Student: The target is the CARD domain of human caspase-2: MHPHHQETLKKNRVVLAKQLLLSELLEHLLEKDIITLEMRELIQAKVGSFSQNVELLNLLPKRGPQAFDAFCEALRETKQGHLEDMLLTT

The starting minibinder is: HRHLFRQLSEEERDEALLEMYEYFAENYGEEGERRFESLFKRYLLAEQNGEEDEEVEEAFEEMYREILQ

Backbone model:
């Protein structure tokens, strides 16, 4: 992931940890090859939604240069466009 | 008896939630995560309804005081 996109995720980490809905989002990220099956298993093993969101946010910055744009597209595809809008304006 | 968590602005509370999660996960492992998650679910529901859950607010107050030591 590009450094300026990593910084954007870091600045919005709290809101993302609180508000991300992963039930459909992870399947979209898998389809885009942004997360692996192993990563999905690690995320889903966390005890609840907040910890699952934190786990995803720890993994995403380590992904390739397309990861941020794919994450934003996945947010819009899963009716979380308000979170994409937040990321694009901070 | 001073309310440190309840006195925070909305943005500061959100930051405190993450700080409490990370502190309790690091220092208590899965047990800390489970405690935070159970309280967070109730907190989020109350917030969405424009209400306060006194039991959850008191528990977060205790957790927040611990991270400030």
């Amino acid at each position: 992931m590009h450094p300026h996109h990593q910084e954007t995720l870091k600045k919005n980490r709290v809101v993302l940890a609180k508000q991300l809905l992963l039930s459909e989002l992870l399947e979209h990220l898998l389809e885009k090859d942004i997360i692996t099956l192993e990563m999905r298993e690690l995320i889903q093993a966390k005890v609840g939604s907040f910890s699952q969101n934190v786990e995803l946010l720890n993994l995403l910055p380590k992904r390739g240069p397309q990861a941020f744009d794919a994450f934003c597209e996945a947010l819009r595809e899963t009716k979380q466009g308000h979170l994409e809008d937040m990321l694009l304006t901070t | 008896h001073r309310h440190l968590f309840r006195q925070l602005s909305e943005e500061e509370r959100d930051e405190a939630l993450l700080e409490m999660y990370e502190y309790f996960a690091e220092n208590y492992g899965e047990e800390g995560e489970r405690r935070f998650e159970s309280l967070f679910k109730r907190y989020l529901l109350a917030e969405q309804n424009g209400e306060e859950d006194e039991e959850v607010e008191e528990a977060f107050e205790e957790m927040y005081r611990e991270i400030l030591q």

Tutor: All structures and binding changes here are computed predictions, not measurements.

Student: What does E37D+F40E do? Binder Glu37 rests against target Val47, Gly48 and Phe50, and hydrogen-bonds to Ser51 and the backbone from Ser49 to Ser51. Binder Phe40 touches target Lys18 and Phe50.

Tutor: This mutant comes out far behind the start in the prediction. Asp37 bonds only to target Gly48 and Ser51, while Glu40 keeps Phe50 but loses Lys18. A shorter reach and a charge beside a hydrophobic ring may both hurt; their effects cannot be separated.

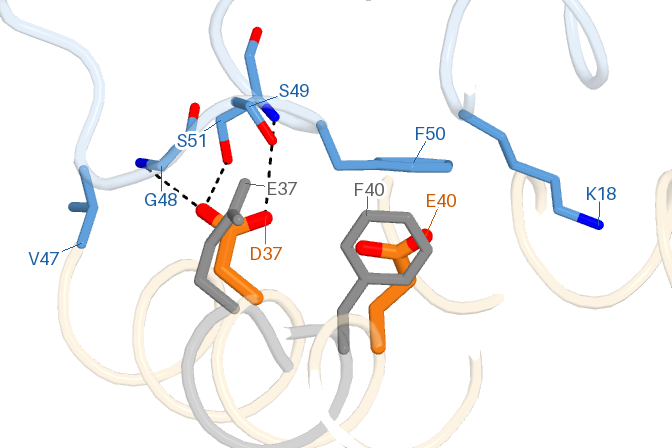
E37D+F40E, with old side chains gray, new ones orange, and target Lys18 and Val47 through Ser51 blue. In every panel, a dashed line is a polar contact in that particular model; a bond that most other predictions lack is treated as absent in the text.

Student: What about E37W, at that same hydrogen-bonding glutamate?

Tutor: It is computed to be strongly unfavorable, with no reliable placement of the binder. Tryptophan probably fits poorly where the target's loop enters a helix.

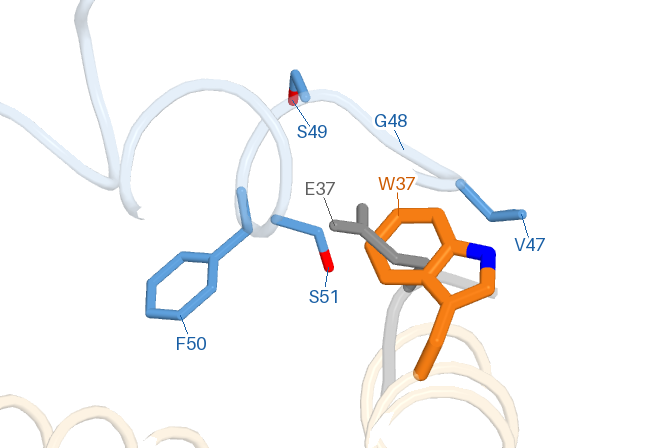
E37W beside target Val47 through Ser51.

Student: And Y21V? Tyr21, on the binder's first helix, lies against target Phe50, Ser51 and Val54.

Tutor: The prediction puts it far behind, and its pose is uncertain. A short, branched valine likely cannot cover this patch as a ring does.

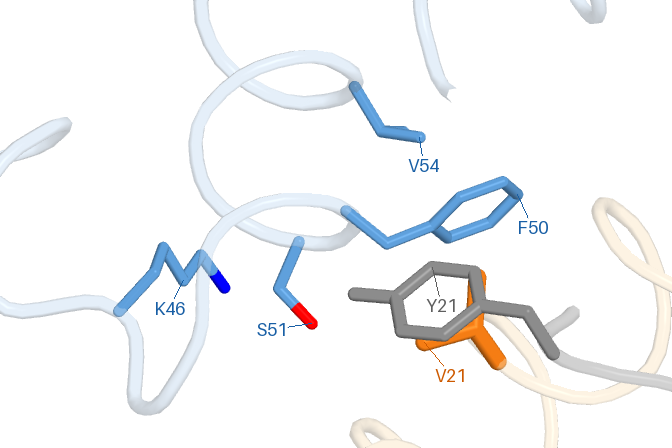
Y21V near target Phe50, Ser51 and Val54.

Student: How does E10Q fare? Glu10, also on the first helix, has no steady target contact.

Tutor: It comes out slightly ahead in the prediction and becomes the running best. Gln10 only grazes target Lys18, which hardly explains the gain.

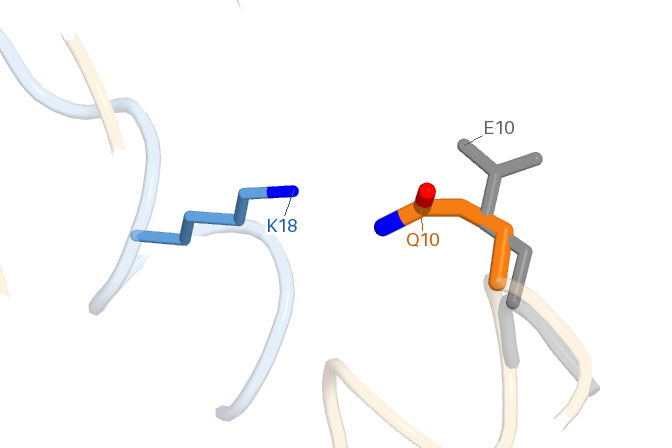
E10Q with target Lys18.

Student: R2S+R65E+I67V changes a binder loop residue and two in the third helix, none in steady contact with the target. What happens?

Tutor: The combination is computed to be favorable, and all three swaps carry forward. The new residues make no lasting contacts either, so the cause is unclear and no single swap earns the credit.

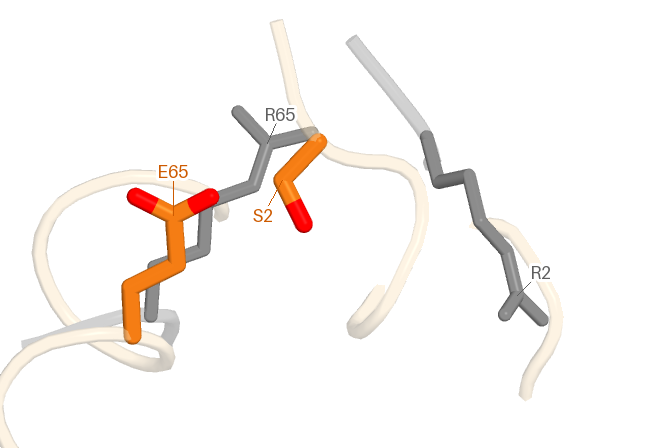
R2S and R65E, with no target residue close enough to draw.

Student: What of E37F, replacing the glutamate that bonds to target Phe50 and Ser51?

Tutor: It falls far behind the running best in the prediction, without a dependable pose. As with tryptophan, a bulky hydrophobic ring seems ill suited to this polar spot.

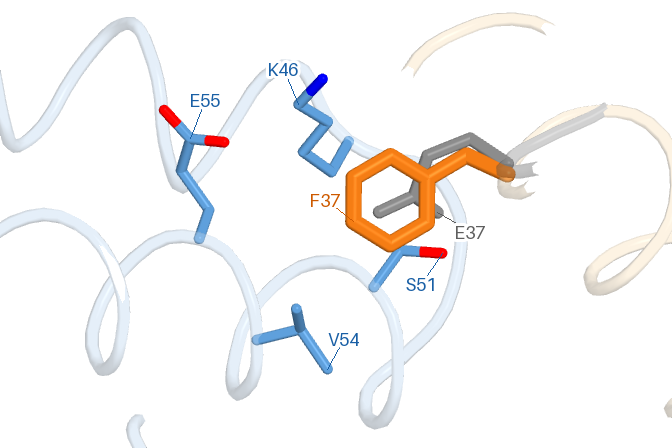
E37F, with the old binder laid onto the new pose, near target Lys46, Ser51, Val54 and Glu55.

Student: And E30L? Glu30, on the binder's second helix, leans on target Val47.

Tutor: The two come out about level in the prediction, so Glu30 stays. Leu30 just brushes Val47, and binder Arg34 loses its contact there, so the extra hydrophobicity apparently buys no packing.

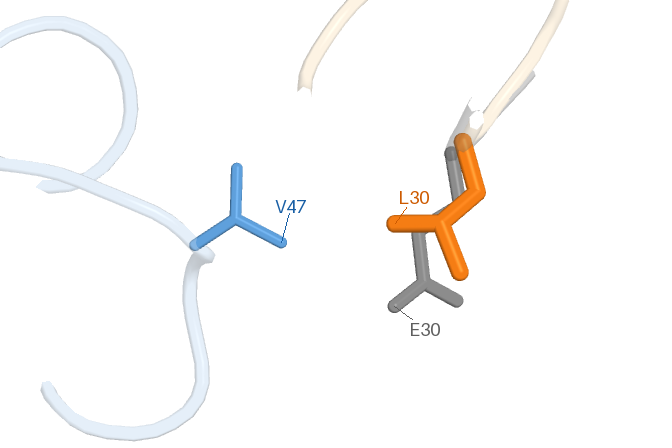
E30L beside target Val47.

Student: What if E37A trims the glutamate lying along target Val47, Gly48 and Phe50?

Tutor: That is computed to be strongly unfavorable. Ala37 touches only Val47, and binder Asp14 stops packing against target Lys18. The likely cost is losing hydrogen bonds and packing with nothing gained in return.

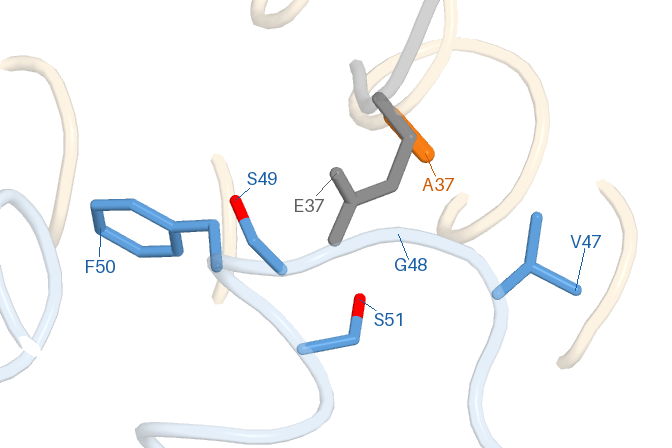
E37A with target Val47 through Ser51.

Student: How about Q10E+E22L+E37A? Besides Glu37's contacts, binder Gln10 grazes target Lys18, and binder Glu22 forms a salt bridge with target Arg13.

Tutor: This mutant lands far behind in the prediction. Glu10 loses its light contact, Leu22 merely skims Arg13, and Ala37 again touches only target Val47. E37A could account for the drop alone, leaving the salt bridge's worth unknown.

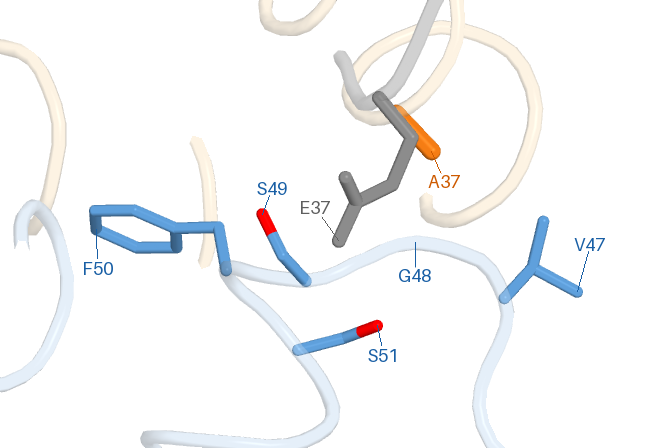
The E37A swap of this mutant, beside target Val47 through Ser51.

Student: And E33W? Glu33, on the binder's second helix, makes a salt bridge with target Lys46.

Tutor: It is computed to be highly unfavorable, and no trustworthy pose emerges. The lost charge pair, the added bulk or both may be responsible.

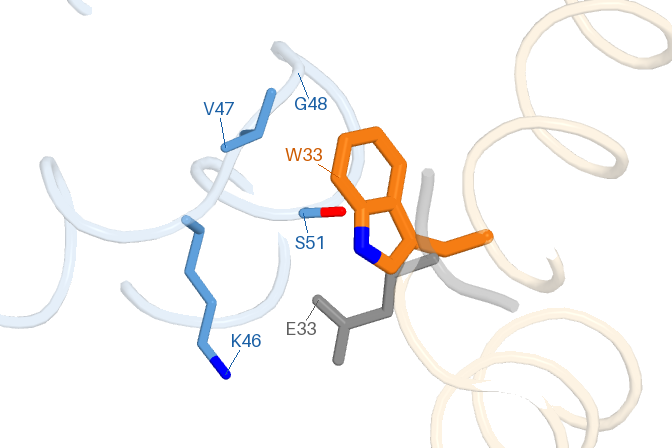
E33W near target Lys46, Val47, Gly48 and Ser51.

Student: What does Y21H do, where the tyrosine covers target Phe50, Ser51 and Val54?

Tutor: It comes out ahead in the prediction and joins the running best. His21 keeps those contacts and adds a hydrogen bond to Ser51, though binder Asp14 loses packing against target Lys18. Unlike valine, histidine retains a flat ring, and it probably places a polar atom better than tyrosine does.

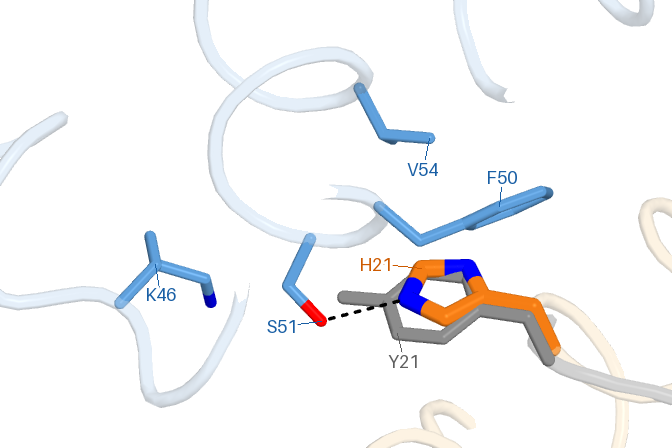
Y21H with target Phe50, Ser51 and Val54.

Student: And L45A? Leu45, on the binder's second helix, has no consistent target contact.

Tutor: The swap is computed to be about neutral and is not kept. Ala45 does not engage the target either, which likely explains the indifference.

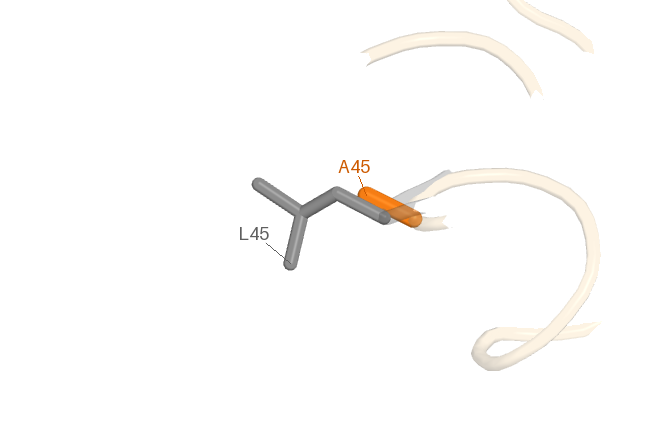
L45A, with no target residue near enough to show.

Student: What about L17M+L18Y+H21Y, along the first helix? Binder Leu17 touches target Lys18 and Phe50, binder Leu18 touches target Arg13, Val14 and Phe50, and His21 has its bond to target Ser51.

Tutor: It roughly ties in the prediction, so the running best stands. Tyr18 reaches further, adding target Ala17 and Val54, but Met17 scarcely meets Phe50 and Tyr21 lacks the hydrogen bond. Target Arg13 trades its salt bridge from binder Glu22 to Glu15. Gains and losses plausibly cancel.

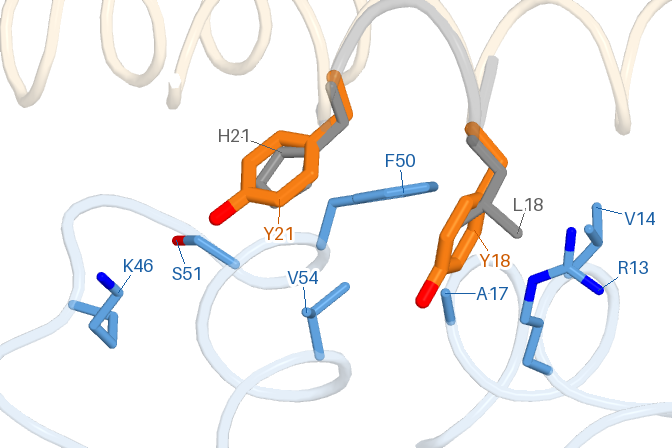
L18Y and H21Y near target Arg13, Val14, Ala17, Phe50, Ser51 and Val54.

Student: And E37H+A59G? Binder Glu37 holds the target stretch from Val47 to Ser51, while Ala59, in the binder's third helix, has no steady contact.

Tutor: The pair comes out slightly ahead in the prediction and is kept. His37 touches only target Gly48, and Gly59 stays out of contact. However, binder Glu33 now packs against target Val47 and hydrogen-bonds to its backbone. That may offset the lost bonds, a compensation absent with alanine at 37, though neither swap can be credited alone.

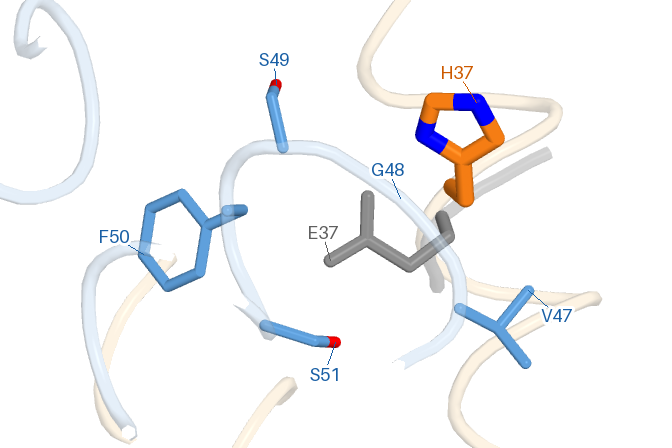
E37H beside target Val47 through Ser51.

Student: Which design is best overall?

Tutor: That last mutant, which comes out far ahead of the start in the prediction and has a confidently modelled interface. It carries R2S+E10Q+Y21H+E37H+A59G+R65E+I67V: HSHLFRQLSQEERDEALLEMHEYFAENYGEEGERRFHSLFKRYLLAEQNGEEDEEVEEGFEEMYEEVLQ

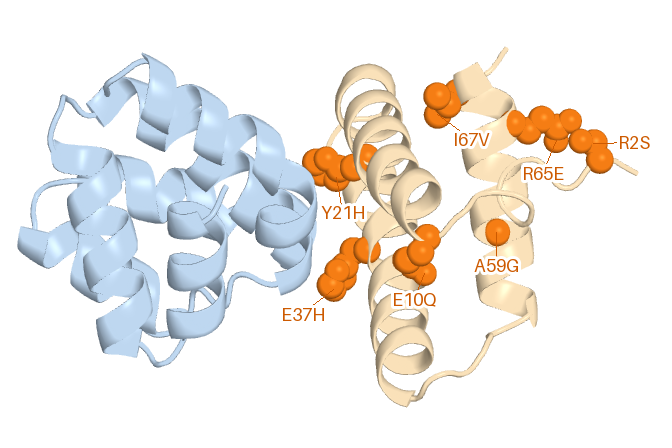
The final complex, with the target pale blue, the binder pale orange, and side chains that differ from the start as orange spheres.

Student: So what does this target want from a binder?

Tutor: The predictions favor designs that surround target Phe50 with hydrophobic side chains, here binder Leu17, Leu18, Phe36 and Phe40. They favor a ring at binder position 21, preferably histidine bonding to target Ser51. Acidic side chains meet the target's lysines: binder Glu33 pairs with Lys46, and binder Asp14 and Glu47 with Lys18. Binder position 37 suits a hydrogen-bonding glutamate, or histidine when accompanied by Gly59.

The swaps computed to be worth avoiding are valine at 21, tryptophan at 33, alanine or large hydrophobic rings at 37, and Asp37 combined with Glu40.